Target, a bacterial SWIM zinc finger family protein: MDLMTFIGKSSEANIGKAIREFSFRPPRVEIVEERENLVKAYVSTSEGGNFAVMLSEDTASCGCRDNFQKGEICKHILVLVFHLIKERNP

Starting binder, a nanobody: QVQLVESGGGLVQAGASLRLSCAASGSISGILILSPGWYRQAPGKQRELVAAIGWLGGLTNYADSVKGRFTISRDRAKNMVYLQMNSLKPEDTAVYYCNFLYIEGGRMLDSWGQGTQVTVSS

Backbone model:
């Protein structure tokens, strides 16, 4: 799974929101399942909520409005992506 | 890796202003810059965050002690980060360090400058 692919599919606005959360307002990320081509997690940010996020090879989903209703790579997906990049190569 | 050079420090009187600059150099191609920032360290104290800015989106974060007096900004075209420091106080005396947090080659990394001295006399 190439985590940079999800960043490349994202809007500059959503990347900026994810940077704010990840860098300044530490999100809560709870990994529920992690396999070679699958990650399932719960993500909450400073705005609240506890969203189920899934990364599967080159697809991503989240229960938030930006993803579920608009199909965007939302800030919750991006926060999980940044978290995984940091954890895998400390 | 990204190399950083700070400039703009000096000795000033309380109430004065200074503008710090941080130049990022080296190959910036193929990296994703997340959040540059300024940190400071006074003698005998721990290094503390002063201000940070999201490279994309431009959202800022400030230490409470500098809110309303200091302004962080960046120029993405020139790979520059600035700290405008107004209404300086003796308590602001420290070595100021620039930091870039970034992703390169799938790894999250940070770089630090060597620092620039700011001294504020009463």
């Amino acid at each position: 799974m190439d985590l940079m692919t999800f960043i490349g599919k994202s809007s500059e606005a959503n990347i900026g929101k994810a940077i704010r959360e990840f860098s300044f307002r530490p999100p809560r990320v709870e990994i529920v399942e992690e396999r070679e081509n699958l990650v399932k997690a719960y993500v909450s940010t400073s705005e609240g909520g506890n969203f189920a996020v899934m990364l599967s090879e080159d697809t991503a989903s989240c229960g938030c409005r930006d993803n579920f209703q608009k199909g965007e790579i939302c800030k919750h997906i991006l926060v999980l992506v940044f978290h995984l990049i940091k954890e895998r190569n400390p | 890796q990204v190399q950083l050079v700070e400039s703009g420090g000096g000795l000033v009187q309380a109430g004065a202003s200074l503008r710090l600059s941080c130049a990022a150099s080296g190959s910036i191609s193929g990296i994703l810059i997340l959040s540059p920032g300024w940190y400071r360290q006074a003698p005998g104290k721990q290094r503390e965050l002063v201000a940070a800015i999201g490279w994309l989106g431009g959202l800022t974060n400030y230490a409470d002690s500098v809110k309303g007096r200091f302004t962080i900004s960046r120029d993405r075209a020139k790979n520059m980060v600035y700290l405008q420091m107004n209404s300086l106080k003796p308590e602001d005396t420290a070595v100021y360090y620039c930091n870039f947090l970034y992703i390169e080659g799938g790894r999250m990394l940070d770089s630090w400058g060597q620092g620039t001295q700011v001294t504020v006399s009463s």

The site is mostly helical. The target presents hydrophobic M4, I7, I15, I19, F22, F24, F82 and I85, alongside charged E12, R20 and K86 and polar S23 and N89. All three nanobody CDR loops reach it.

Every structure and outcome here is computed, and none has been tested experimentally. Each trial is compared with the baseline, the best design so far. Swaps are always in the binder, which is numbered sequentially rather than by an antibody scheme.

## Trial 1

Binder L59, in CDR2, lies against target R20. What does L59D do?

Prediction: The variant is a far better predicted binder and becomes the baseline. D59 touches target R20 and F24, and binder L32 gains target I15. A negative charge probably suits the arginine, although no salt bridge appears here.

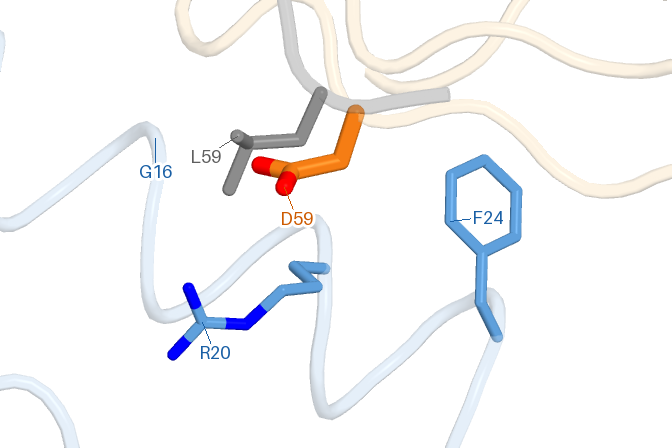
L59D near target G16, R20 and F24, with the old side chain gray, the new one orange and target residues blue. Throughout, dashed lines are the polar contacts of just the one model drawn; only those that persist from model to model count as bonds in the text.

## Trial 2

Binder S35 (CDR1) hydrogen-bonds to target S23 and touches F24. L56 (CDR2) meets target E12, I15 and I19, while L101 (CDR3) grazes S23. How does S35E/L56V/L101V fare?

Prediction: It is far inferior by the score. The binder shifts, and E35 forms a salt bridge with target R20. New hydrogen bonds appear, but binder L32 leaves target I7, I15 and F82, and that hydrophobic loss may outweigh them.

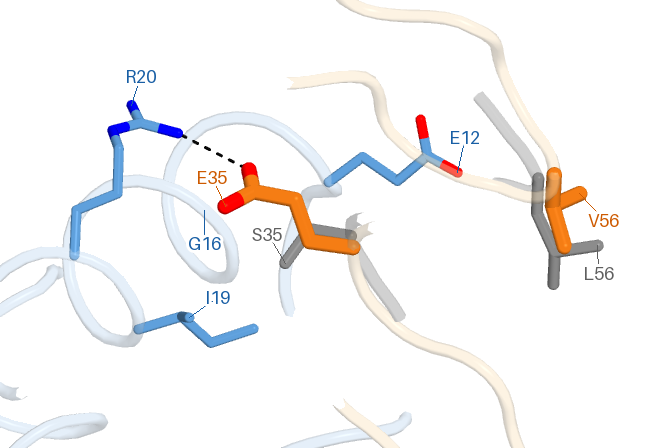
S35E/L56V near target E12, G16, I19 and R20, with the old binder overlaid.

## Trial 3

Binder G54 (CDR2) skims target I19 and F24, G106 (CDR3) skims M4 and I85, and L56 covers E12, I15 and I19. What comes of G54A/L56F/G106S?

Prediction: The set is predicted to be tolerated, and the baseline stays. A54 meets target I19, S106 makes a backbone hydrogen bond with N89, and D59 forms a salt bridge with R20. Losses elsewhere, including binder L32's contact with I15, may cancel these gains.

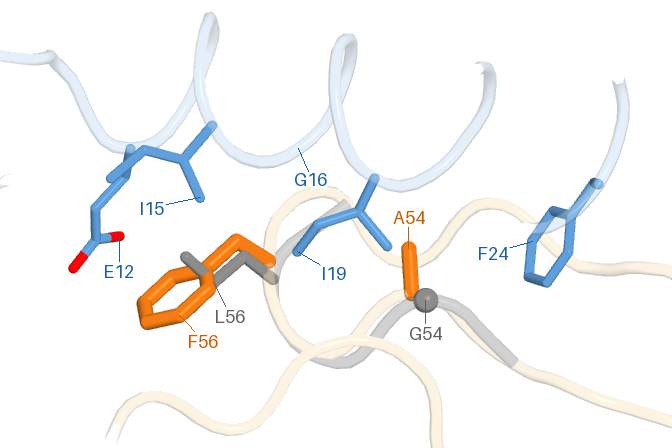
G54A/L56F near target E12, I15, G16, I19 and F24.

## Trial 4

Binder I31, in CDR1, has no lasting contact with the target. Does I31V matter?

Prediction: It is level by the score and is not kept. V31 also stays clear of the target, which probably explains the indifference.

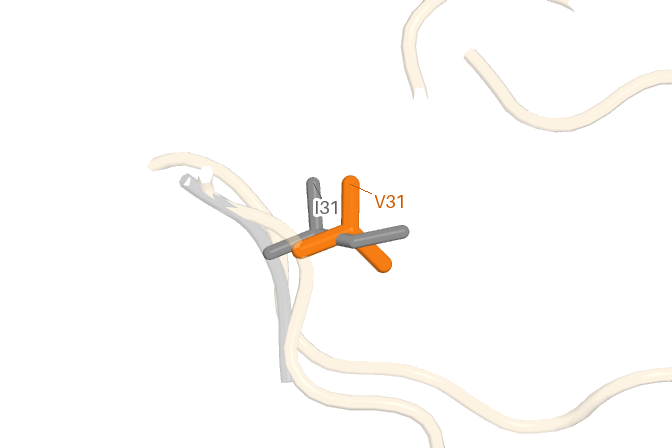
I31V, with no target residue close enough to draw.

## Trial 5

Binder L32 (CDR1) rests on target I7, I15 and F82. I53 (CDR2) brushes F24, and G106 brushes M4 and I85. What follows from L32W/I53T/G106K?

Prediction: The combination is predicted to be severely damaging, with no reliable placement on the target. Tryptophan may be too bulky, but any of the swaps could be responsible.

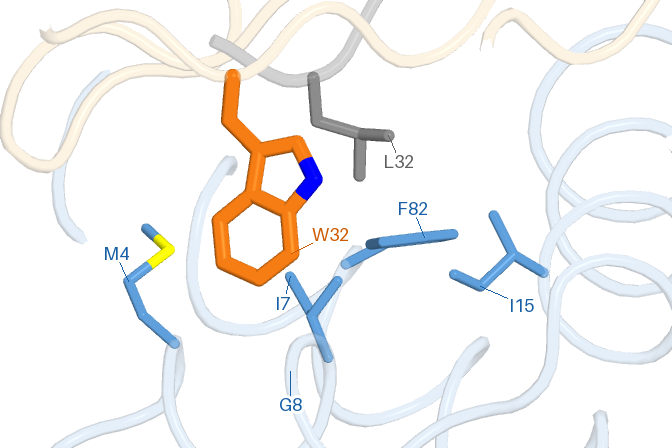
L32W near target M4, I7, G8, I15 and F82.

## Trial 6

Binder G106 only grazes target M4 and I85. What does G106L do alone?

Prediction: The variant is a much poorer predicted binder, and its position on the target is uncertain. No contacts are available to explain why.

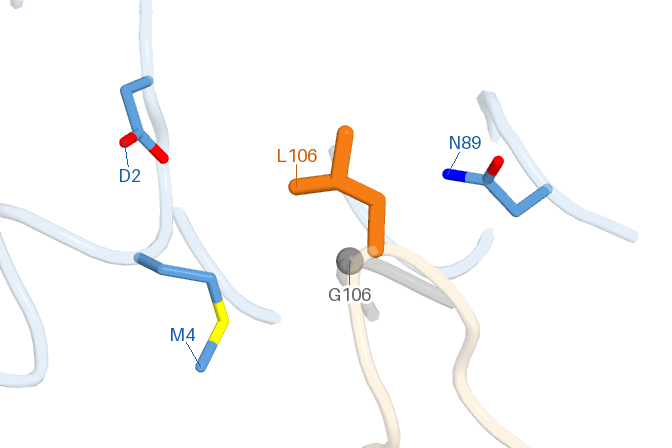
G106L near target D2, M4 and N89.

## Trial 7

Binder L34, in CDR1, sits against target I19 and F82. How does L34Y compare?

Prediction: It is far inferior by the score and yields no dependable complex. A rigid ring with a polar hydroxyl may fit this hydrophobic spot badly.

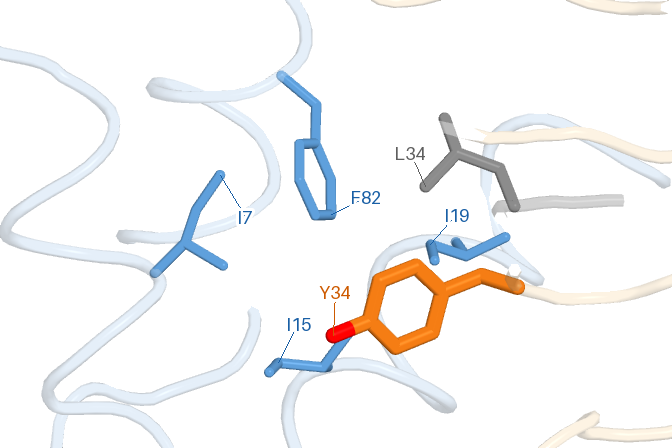
L34Y near target I7, I15, I19 and F82.

## Trial 8

Binder S35 hydrogen-bonds to target S23, beside F24. What is the effect of S35M?

Prediction: The swap is predicted to be very damaging. M35 touches both residues but lacks the hydrogen bond, and binder I103 loses target I85. The position seems to favor a small polar side chain.

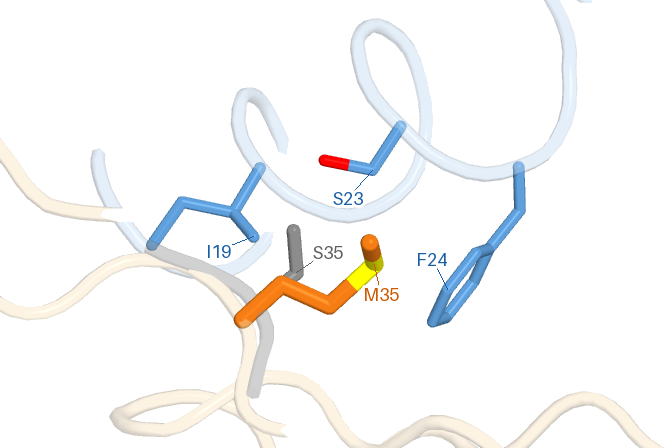
S35M near target I19, S23 and F24.

## Trial 9

Binder L32 contacts target I7, I15 and F82, G54 skims I19 and F24, and L101 skims S23. Where does L32F/G54A/L101N stand?

Prediction: It is a better predicted binder, and all three swaps enter the baseline. F32 keeps leucine's partners, A54 meets target I19, and N101 makes no stable contact. Binder L34 trades I19 for F22, and D59 forms a salt bridge with R20. Fuller hydrophobic packing may help, though no swap can be credited alone.

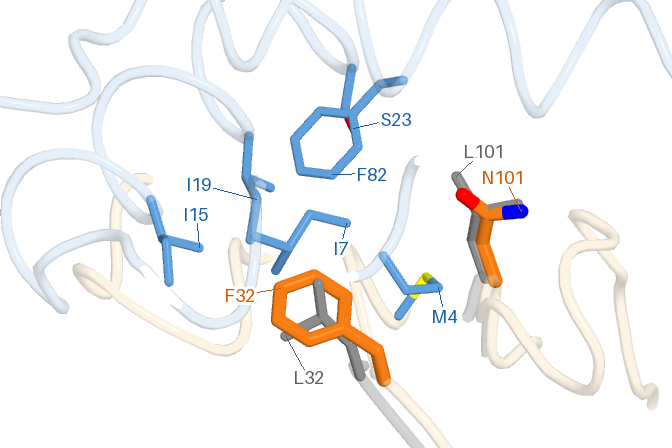
L32F/L101N near target M4, I7, I15, I19, S23 and F82.

## Trial 10

Binder G106 now grazes just target I85. What does G106L do on this baseline?

Prediction: Here it is predicted to be tolerated, and the baseline is unchanged. L106 touches target M4 and I85 and makes a backbone hydrogen bond with N89, while binder I103 loses M4. The contrast with trial 6 suggests that the swap's effect depends on the rest of the binder.

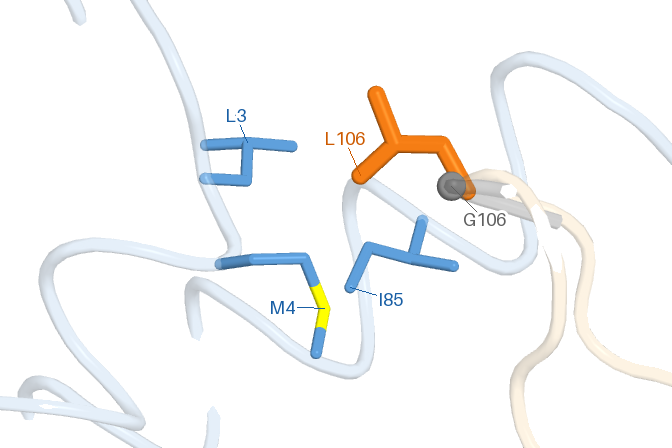
G106L near target L3, M4 and I85.

## Trial 11

Binder L34 meets target F22 and F82, L56 meets E12 and I15, and R107 (CDR3) meets N89. What happens with L34F/L56A/R107K?

Prediction: The variant is inferior by the score. F34 and K107 keep their partners, but A56 hardly reaches the target and binder I103 loses F82. Thinner packing is a plausible cause.

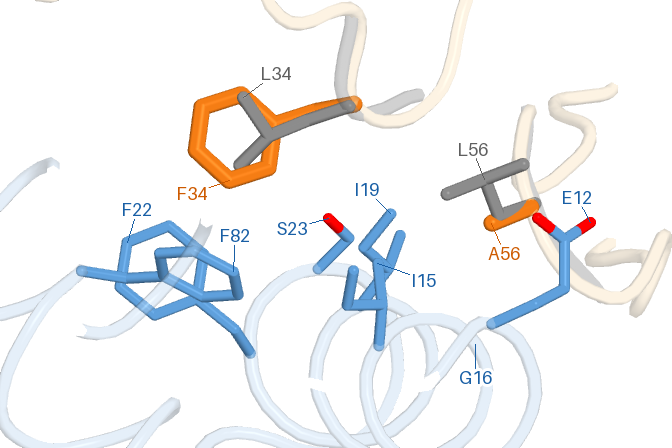
L34F/L56A near target E12, I15, G16, I19, F22, S23 and F82.

## Trial 12

Binder F32 lies on target I7, I15 and F82, L34 on F22 and F82, and R107 on N89. How does F32Y/L34W/R107K turn out?

Prediction: It is a far poorer predicted binder, with no trustworthy arrangement on the target. Enlarging both CDR1 side chains may crowd the surface around F82.

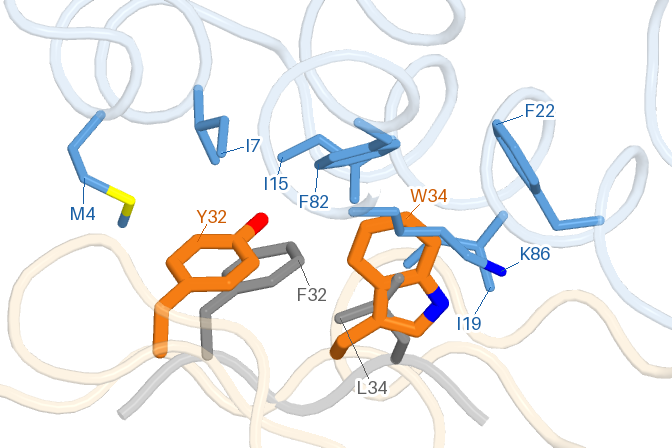
F32Y/L34W near target M4, I7, I15, I19, F22, F82 and K86.

## Trial 13

Binder L34 touches target F22 and F82, A54 touches I19, and L56 touches E12 and I15. What does L34G/A54E/L56D bring?

Prediction: The set is predicted to be severely damaging, leaving the binder's placement unresolved. It removes a hydrophobic side chain and introduces acids where the target offers isoleucines and its own acidic E12, all plausible costs.

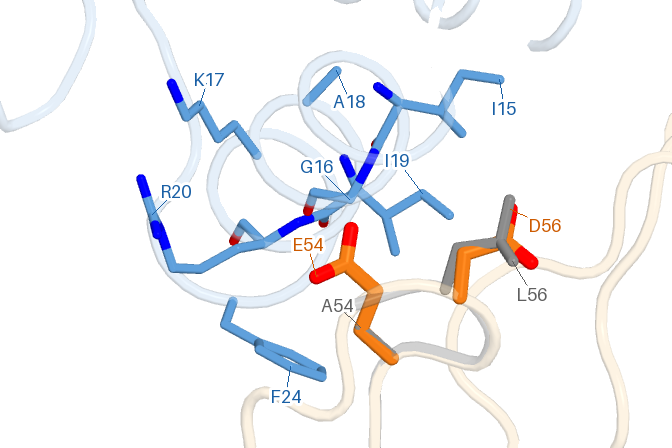
A54E/L56D near target I15, G16, K17, A18, I19, R20 and F24.

## Trial 14

Binder S35 contacts target S23 and F24, P36 (CDR1) has no regular partner, and G106 skims I85. What is the result of S35T/P36A/G106L?

Prediction: The combination is predicted to be advantageous and becomes the baseline. T35 keeps target F24 without the S23 hydrogen bond, and A36 stays off the target. L106 meets M4 and makes a backbone hydrogen bond with N89, while binder L34 regains I19. Since G106L alone was neutral, the CDR1 swaps probably contribute, singly or together.

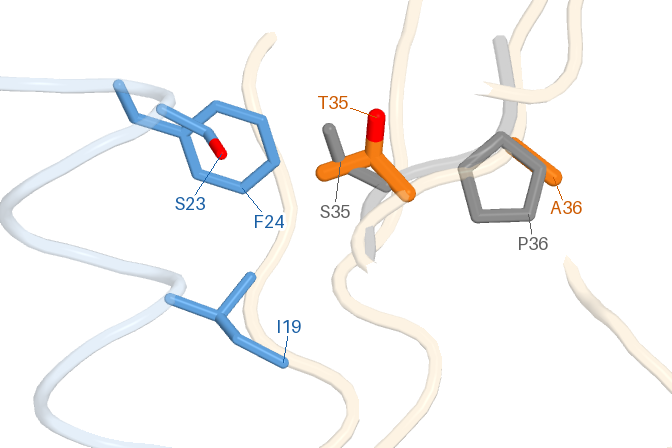
S35T/P36A near target I19, S23 and F24.

## Trial 15

Binder F32 spans target I7, I15, I19 and F82. In CDR2, G57 brushes G16 and T60 brushes F24. How does F32S/G57A/T60Y do?

Prediction: It is far inferior by the score. A57 reaches target G16, but Y60 adds little and S32 has no lasting contact. Binder L34 loses F22, and A54 loses I19. Removing the phenylalanine ring is the likeliest cause.

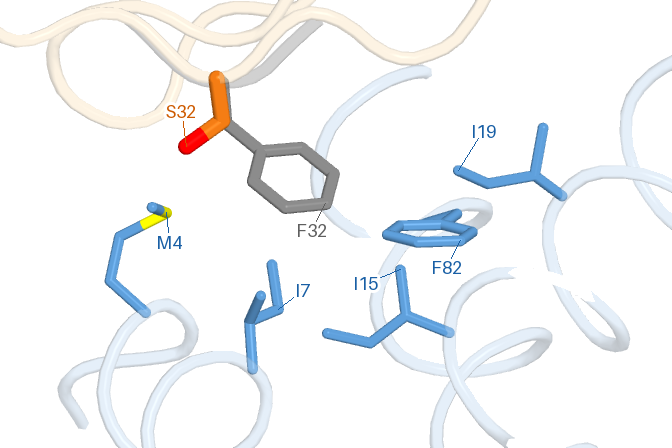
F32S near target M4, I7, I15, I19 and F82.

## Trial 16

Binder L56 rests on target E12 and I15. What does L56F change?

Prediction: The swap is predicted to be tolerated but is not carried forward. F56 adds target I19 while binder F32 loses it, so the packing seems merely redistributed.

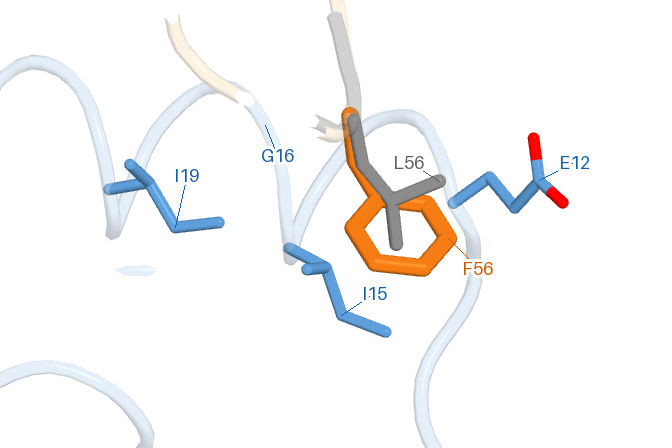
L56F near target E12, I15, G16 and I19.

## Trial 17

Binder I33 (CDR1) grazes target I19, T35 touches F24, and I103 (CDR3) sits among M4, F82 and I85. What about I33S/T35V/I103F?

Prediction: The variant is a much poorer predicted binder. S33 and V35 keep similar contacts, while F103 trades target M4 for I7. Binder F32, L34 and R107 lose I19, F22 and N89 respectively, suggesting a wider disturbance that cannot be pinned on one swap.

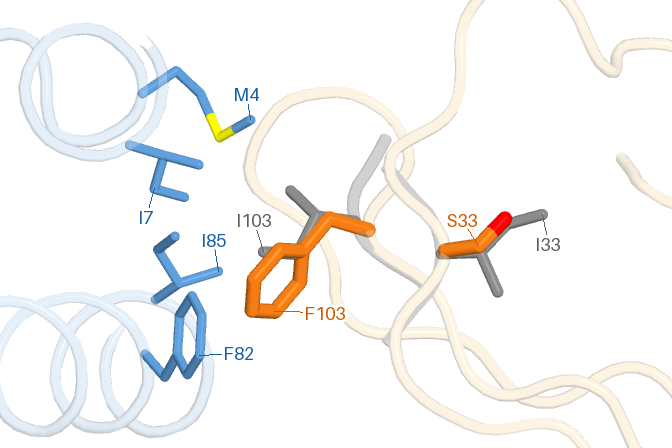
I33S/I103F near target M4, I7, F82 and I85.

## Trial 18

Binder F32 covers target I7, I15, I19 and F82, T35 meets F24, and D59 pairs with R20. How does F32M/T35L/D59N compare?

Prediction: It is predicted to be very damaging. L35 adds target S23, but M32 misses I19 and F82, and neutral N59 cannot form the salt bridge. Both losses may count.

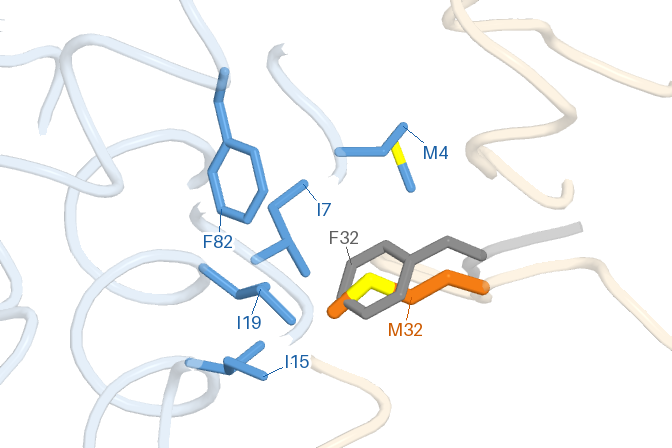
F32M near target M4, I7, I15, I19 and F82.

## Trial 19

Binder D59 forms a salt bridge with target R20. What does D59Q do alone?

Prediction: It is inferior by the score. Q59 touches target G16 and R20 without the salt bridge, and binder F32 loses I19. As in trial 1, negative charge appears to matter here.

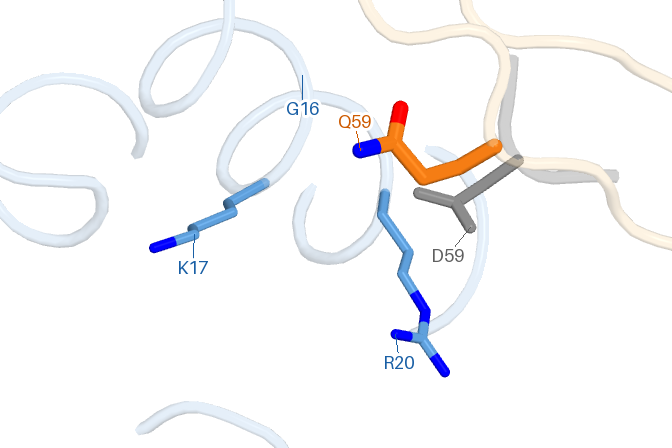
D59Q near target G16, K17 and R20.

## What the target wants

The best design comes from trial 14 and carries L32F/S35T/P36A/G54A/L59D/L101N/G106L. It is a far better predicted binder than the start, with a confidently modelled interface.

Final sequence: QVQLVESGGGLVQAGASLRLSCAASGSISGIFILTAGWYRQAPGKQRELVAAIAWLGGDTNYADSVKGRFTISRDRAKNMVYLQMNSLKPEDTAVYYCNFNYIEGLRMLDSWGQGTQVTVSS

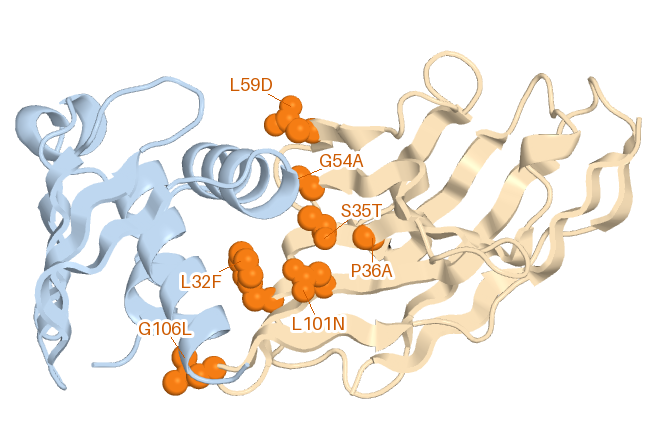
The final complex, target pale blue and binder pale orange, with side chains that differ from the start as orange spheres.

The predictions favor hydrophobic side chains of the right size over target I7, I15, I19, F22 and F82, supplied by binder F32 and L34. CDR2 adds a small A54 against target I19 and leucine or phenylalanine at 56 against I15. In CDR3, binder I103 and M108 cover the patch around target F82 and K86, while leucine at 106 fits only in some backgrounds.

Around this core, the predictions favor aspartate at binder 59 facing target R20, and serine or threonine at 35 beside target F24. Framework R76 pairs with target E12 in both the starting and final designs, though no trial tests it.

Single swaps argue against tyrosine at binder 34, methionine at 35 and an uncharged residue at 59. Combined swaps caution, less firmly, against tryptophan at 32 or 34, shrinking 32, 34 or 56 to very small residues, and acids at 54 and 56.